Q: A histidine sits partway along a helix of the target, among hydrophobic side chains. What protein is this, and what is set against it?

A: The target is the transcriptional antiterminator BglG from Enterobacteriaceae, and the binder is a 66-residue, three-helix miniprotein. Every structure and binding outcome here comes from prediction, and none from measurement.

Q: Take these as the starting sequences.

Target: MKIAKILNNNVVVVQDERGREQVVMGRGLAFQKRVGEALDTALVEKVFALQSDELVRRLGELLSQIPLEVMTTCDRIIGLAAQRLGKLQESLYITLTDHCYFAIERQKNGLAIKNVLLWDIKRLYPKEFELGQEARAIIADA

Binder: SEKYRERFRKFLNDIREELKKNAGNLTPEIKRSFRIAIIIGYFIAADIADEEETEEVKELLEKVKN

Here is the predicted structure of the unmutated complex.
């Protein structure tokens, strides 16, 4: 895999041998690297093989703005959902990641959530409710 | 703050737009993906959602129920 574009020190776009673009993330992945060079695979933490160029562009723009630690937190939340309930569509992954980033930026201690809809969700979708609680806890620790 | 409410509305609009793209093909797997995104997204922003936004979340969930 060779670097096609450097978005920041931790995020690059690469091309495979078929010319398909992938977004690759890892701490220091692009440090002292240039376009056309190969990745240090030991530094790769996540590879996003997306279905379309539009999705690659959207994810790349988002990841260029998000600190690595924030992205790792967002990916952890979505990874729990994938493990327990099922993988998100790629577009929803990006949409939820952007939303999680805003939630982490906003982080507020001591907020109580008291909402009738959350009780309906708990009754109808208990597994998703548990994930929501875990996501909030992960964001609070970030 | 108005900034965070605008970003929550953007999230809801993004969900609605994605739902439009899938309207003719809401398989159980796609519905589950939407429910996950909607519920987690609402849960982490429920403290700022007003009644109109809460009703919108309820309407979106009805479109992707089992």
């Amino acid at each position: 895999m060779k670097i096609a574009k450097i978005l920041n020190n931790n995020v690059v776009v690469v091309q495979d041998e078929r010319g398909r673009e992938q977004v690759v993330m890892g701490r220091g992945l692009a440090f002292q690297k240039r376009v056309g060079e190969a990745l240090d695979t030991a530094l790769v933490e996540k590879v996003f093989a997306l279905q379309s160029d539009e999705l690659v562009r959207r994810l790349g723009e988002l990841l260029s703005q998000i600190p690595l630690e924030v992205m790792t937190t967002c990916d952890r939340i979505i990874g729990l959902a994938a493990q327990r309930l099922g993988k998100l569509q790629e577009s929803l992954y990006i949409t939820l990641t952007d939303h999680c980033y805003f939630a982490i930026e906003r982080q507020k201690n001591g907020l109580a959530i008291k909402n009738v809809l959350l009780w309906d969700i708990k009754r109808l979708y208990p597994k998703e409710f548990e994930l929501g609680q875990e996501a909030r806890a992960i964001i609070a620790d970030a | 703050s108005e900034k965070y409410r605008e970003r929550f509305r953007k999230f809801l609009n993004d969900i609605r737009e994605e739902l439009k793209k899938n309207a003719g093909n809401l398989t159980p797997e796609i519905k589950r993906s939407f429910r996950i995104a909607i519920i987690i997204g609402y849960f982490i922003a429920a403290d700022i959602a007003d009644e109109e936004e809460t009703e919108e979340v309820k309407e979106l969930l009805e479109k992707v129920k089992n």

The first design swaps binder residues I30N, F34W and Y42L. On the target, I30 grazes Q89, F34 rests on L92, and Y42 hydrogen-bonds to N115 and lies against L117 and L118. What is the verdict?

A: Neutral; predicted binding is flat, so the start stays. N30 and W34 keep the same partners, while L42 retains only target L118. Gains elsewhere may offset that loss.

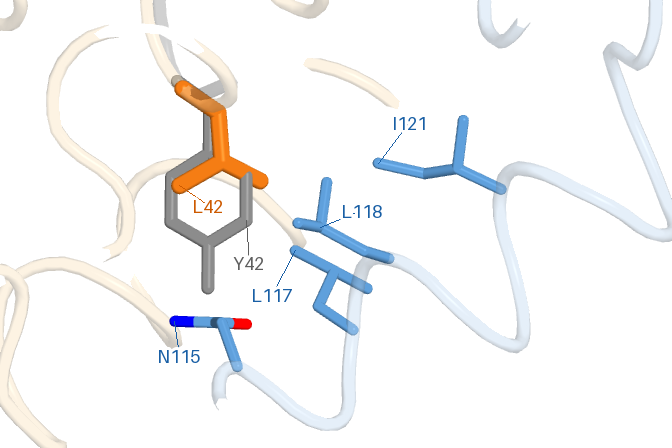
Y42L beside target N115, L117, L118 and I121, with the old side chain gray, the new one orange and target residues blue. Each close-up shows one of several predicted models, with close polar atoms joined by dashes; the text counts only contacts that most of the models share.

Q: K10Y replaces a lysine that forms a salt bridge with target D98. Stronger binder or weaker?

A: Neither; it is predicted to bind equivalently and is set aside. Y10 finds no lasting partner. The bridge seems dispensable, perhaps because binder R7 also pairs with that aspartate.

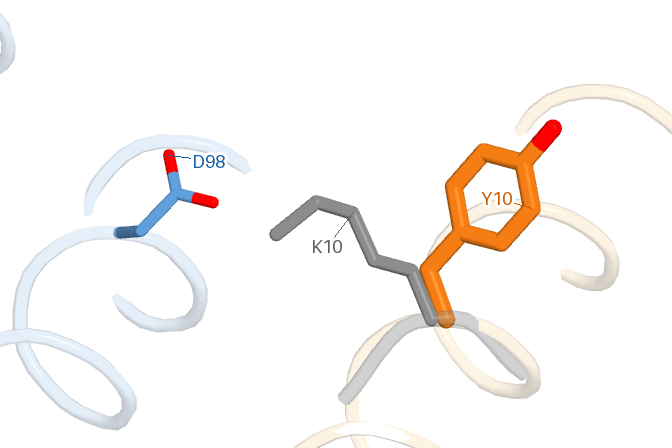
K10Y beside target D98.

Q: K65, near the binder's end, only brushes target Y125. Does K65P reduce affinity?

A: No, predicted affinity holds, and the start remains the best design so far. P65 is just as peripheral, which probably explains the tolerance.

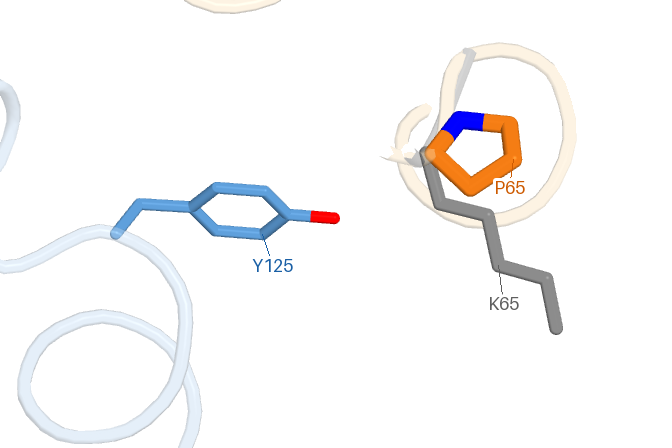
K65P beside target Y125.

Q: F43 lies against target L118, F129, G132, Q133 and R136, while A46 skims N115 and L118. Is F43V with A46P deleterious?

A: No, the pair is neutral in the prediction and is not kept. V43 loses target L118 and R136, but P46 picks up both, so one swap may compensate for the other.

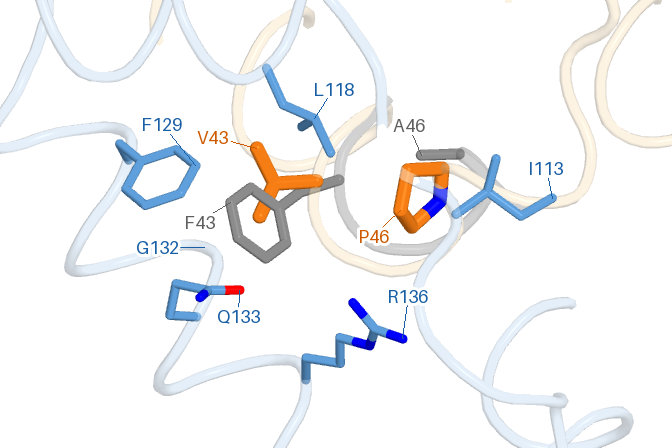
F43V and A46P amid target L118, F129, G132, Q133 and R136.

Q: R7 pairs with target D98 and leans on F102, F11 covers target T95, L96 and H99, and Y42 meets target N115, L117 and L118. Is the binder worse after R7K, F11D and Y42I?

A: Yes, it is predicted to bind worse and is dropped. No reliable bound arrangement emerges. Burying aspartate where a phenyl ring sat could be costly, but the three swaps cannot be separated.

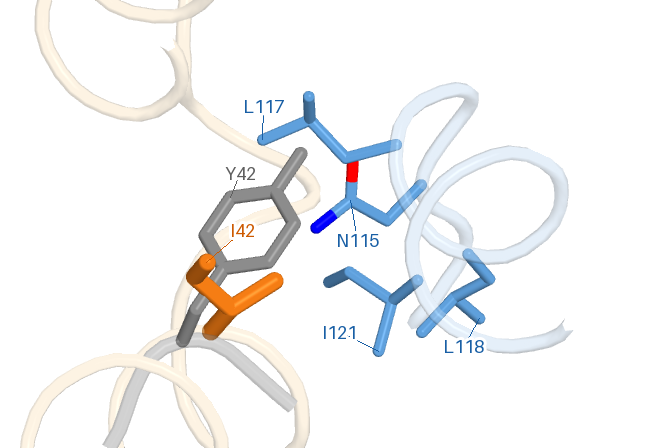
Y42I with target N115, L117, L118 and I121.

Q: R32 hydrogen-bonds to the backbone of target L85. Does R32S outperform the best design so far?

A: No, predicted performance is on par, so the start stands. The short serine hardly reaches that leucine, suggesting the bond contributes little.

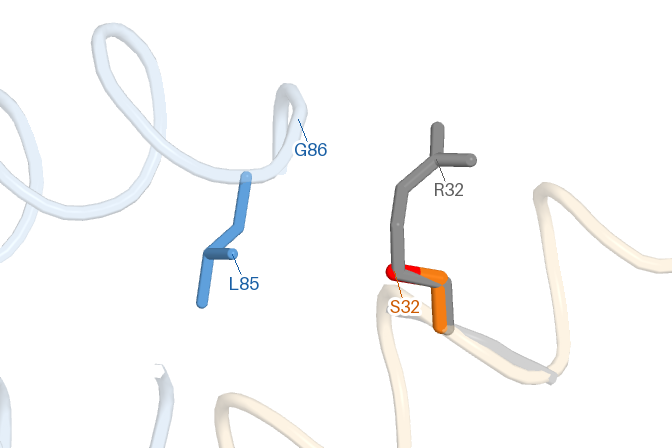
R32S beside target L85 and G86.

Q: What verdict would you give F11L with F43Y? F11 covers target T95, L96 and H99, and F43 spans target L118, F129, G132, Q133 and R136.

A: Unfavourable; predicted binding goes down, and both are discarded. The binder's placement becomes uncertain. Leucine may underfill the first site, or the added hydroxyl may crowd the second.

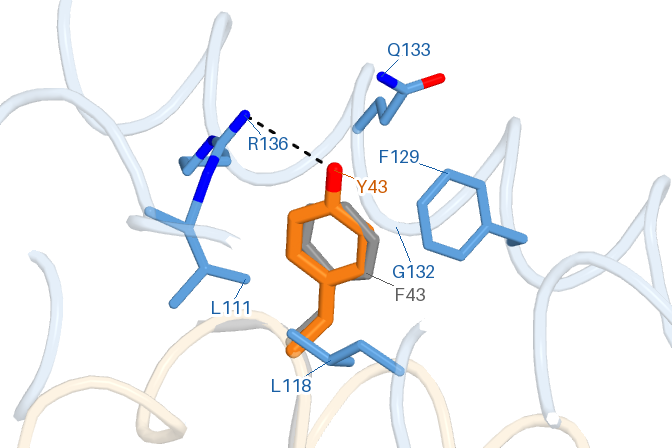
F43Y with target L118, F129, G132, Q133 and R136.

Q: F11S removes that ring from target T95, L96 and H99, and A46R replaces an alanine barely reaching target N115 and L118. Stronger or weaker?

A: Weaker, by prediction, so the start stays. Again the complex cannot be modelled with confidence. All three weaker designs lose F11, which suggests it matters, though none tests it alone.

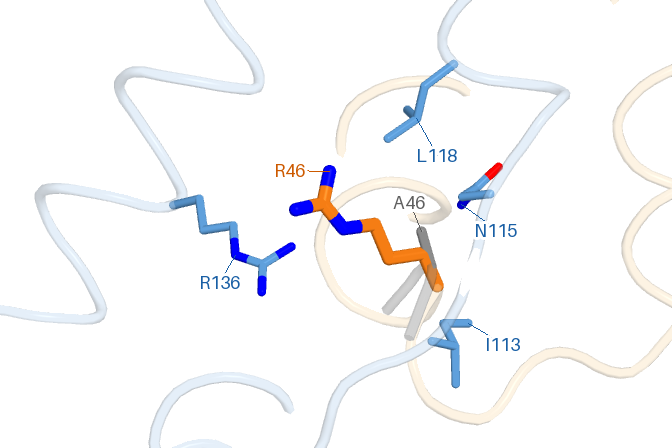
A46R with target I113, N115, L118 and R136.

Q: Y42F removes the hydroxyl from the tyrosine that bonds to target N115 and touches L117 and L118. Does it reduce affinity?

A: No, it raises predicted affinity, and this becomes the best design so far. F42 sits against target N115, L117, L118 and now I121. This largely hydrophobic patch probably rewards a snug, nonpolar ring more than a hydrogen bond.

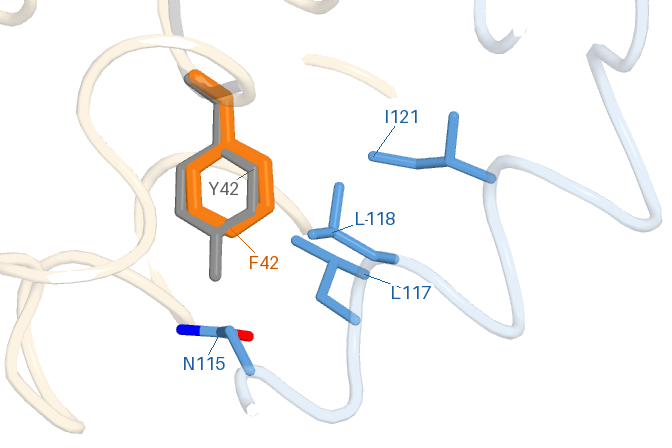
Y42F against target N115, L117, L118 and I121.

Q: I44 contacts target H99, C100, A103, A135 and I139, and its backbone bonds to R106. A45 only skirts target H99, F102 and R106. Is I44V with A45S deleterious?

A: No, it is predicted to be advantageous, and both swaps carry forward. V44 keeps only target A103, A135 and I139, while S45 hydrogen-bonds to H99. That bond plausibly outweighs the lost contacts, although neither swap is isolated.

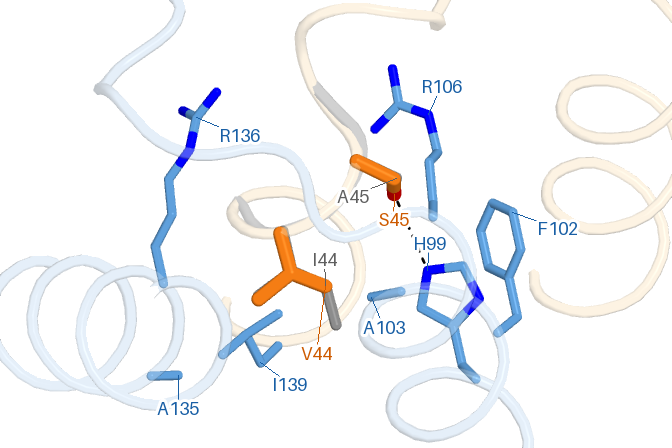
I44V and A45S near target H99, A103, R106, A135 and I139.

Q: R32 touches target L85 and bonds to its backbone. R35 rests on target Y125 and forms a salt bridge with E128. Is the binder worse after R32S and R35G?

A: Yes, its predicted binding is worse, so neither is kept. S32 scarcely meets the target, and G35 has no stable contact. Since R32S alone was neutral earlier, suspicion falls on glycine, which removes a side chain and tends to destabilize helices.

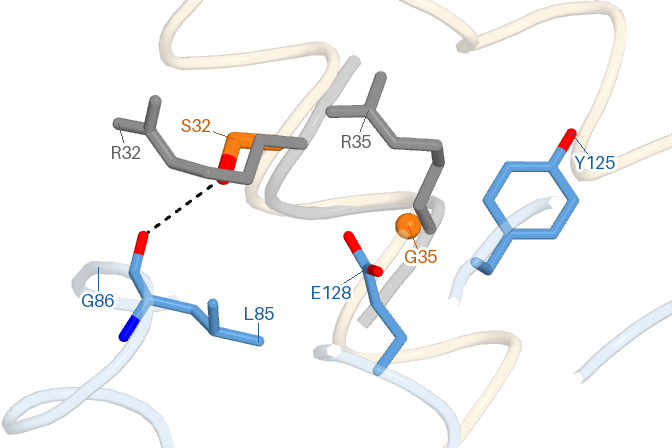
R32S and R35G near target L85, Y125 and E128.

Q: F34 rests on target L92; F43 touches target L111, L118, F129, G132, Q133 and R136; and V44 meets target A103, A135 and I139. Does combining F34L, F43N and V44I outperform the best design so far?

A: It does in the prediction, and all three carry forward. L34 keeps target L92. N43 hydrogen-bonds to target Q133 and the backbone of F129, while the restored I44 regains H99 and C100 and adds R136. Fuller packing beside well-placed polar bonds may explain the gain, but the credit is shared.

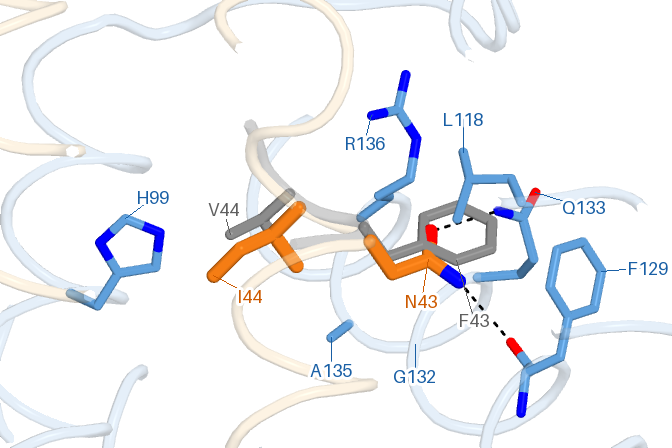
V44I and F43N among target H99, F129, Q133, A135 and R136.

Q: S45 hydrogen-bonds to target H99. What is the verdict on S45E?

A: Strongly unfavourable; predicted binding falls a long way, and serine stays. E45 presses against target H99 and A103 and forms a salt bridge with R106. However, the histidine bond disappears, and binder I48 loses target F102 and R106. The space probably suits a small polar group better than a long, charged one.

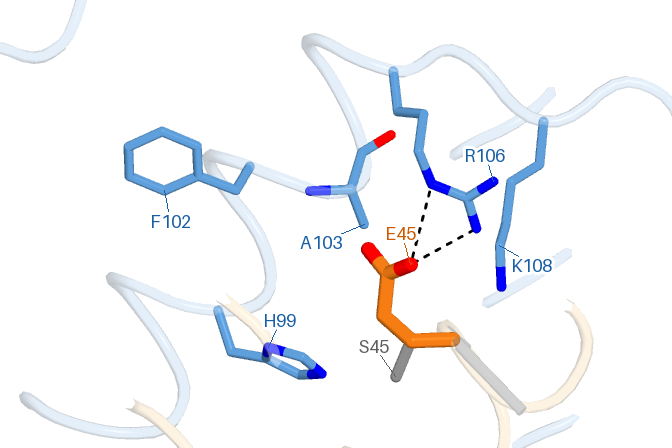
S45E near target H99, F102, A103 and R106.

Q: R32 now just grazes target L85, L34 rests on target L92, and S45 bonds to target H99. Do R32Y, L34Q and S45L give a stronger or weaker binder?

A: A far weaker one is predicted, and it is dropped. No dependable binding mode appears. Crowding at position 45 would fit the glutamate result, though polar Q34 facing a leucine could also hurt.

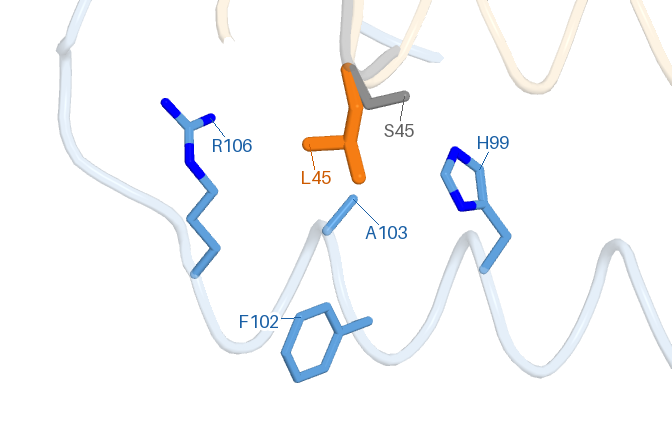
S45L with target H99, F102, A103 and R106.

Q: R32 skims target L85, F42 covers target N115, L117, L118 and I121, and D47 pairs with target R106. Does combining R32M, F42L and D47Q reduce affinity?

A: Yes, it reduces predicted affinity, and none is retained. M32 settles against target L85, but L42 makes only glancing contacts and uncharged Q47 loses the salt bridge. Either loss could be responsible.

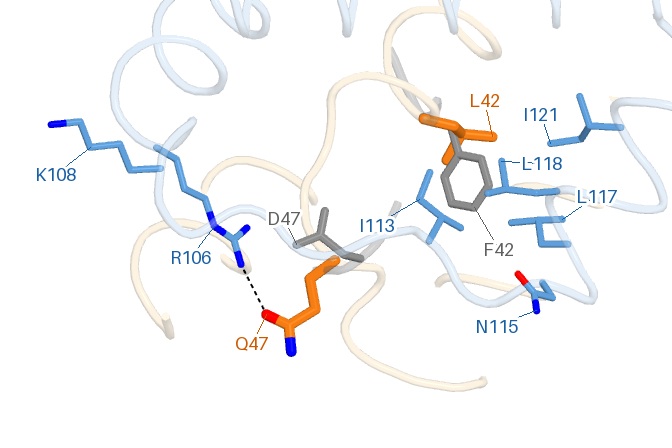
F42L and D47Q near target R106, I113, L117 and I121.

Q: Y4 lies against target F102 and R106. Is Y4D deleterious?

A: No, it is predicted to be highly advantageous and becomes the best design so far. D4 keeps both neighbours and adds a salt bridge to target R106, while binder N43 gains a hydrogen bond to target R136. Charge pairing is the likely reason, helped perhaps by aspartate's compatibility with a helix's first turn.

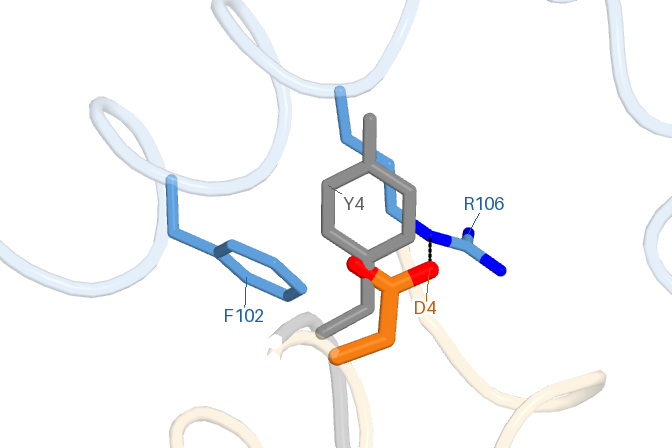
Y4D beside target F102 and R106.

Q: F11 currently touches target T95 and H99. Is the binder worse after F11Y?

A: Yes, it is predicted to bind far worse, so phenylalanine stays. Y11 keeps both contacts and adds target L96, but the salt bridges from binder D4 to target R106 and from binder K10 to target D98 vanish. The hydroxyl may be hard to accommodate, nudging the first helix out of position.

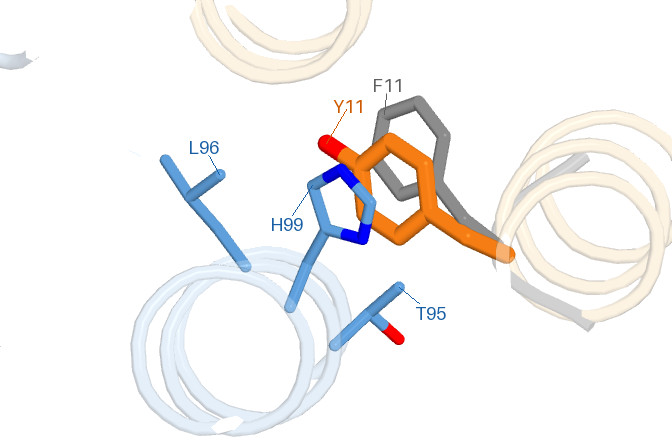
F11Y against target T95, L96 and H99.

Q: Which design is best overall?

A: The one carrying Y4D, F34L, Y42F, F43N and A45S, with isoleucine back at 44. Its interface is modelled with confidence, and it is predicted to bind far better than the start.

Final binder: SEKDRERFRKFLNDIREELKKNAGNLTPEIKRSLRIAIIIGFNISADIADEEETEEVKELLEKVKN

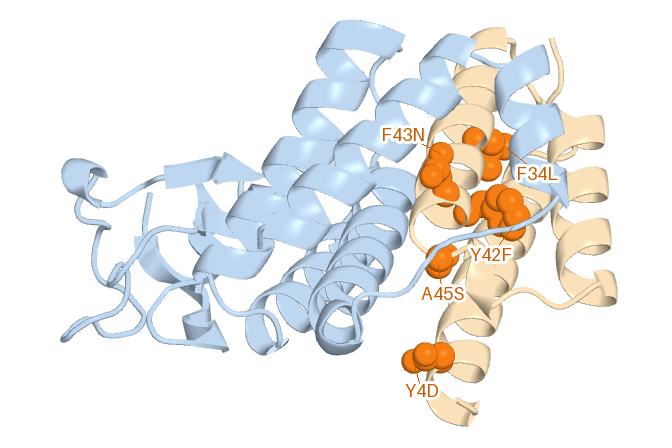
The whole final complex, with the target pale blue, the binder pale orange and side chains that differ from the start as orange spheres.

Q: What does this target want from a binder?

A: The predictions favor phenylalanine at binder position 11, against target T95 and H99, and at 42, against target L117, L118 and I121. Hydrophobic L34, I36, I39, I40 and I44 supply much of the remaining packing, though 36, 39 and 40 go untested.

Around these, they favor aspartate at 4, and probably 47, facing target R106; serine at 45 bonding to target H99; and asparagine at 43 reaching target Q133 and R136. The evidence for 43, 45 and 47 rests wholly or partly on combined swaps. Binder positions 10, 32 and 65 appear forgiving.

They argue against replacing F11, adding a hydroxyl to the ring at 42, putting bulk at 45 and, less certainly, placing glycine at 35. A new salt bridge seems to help only where its side chain fits without disturbing neighbouring contacts.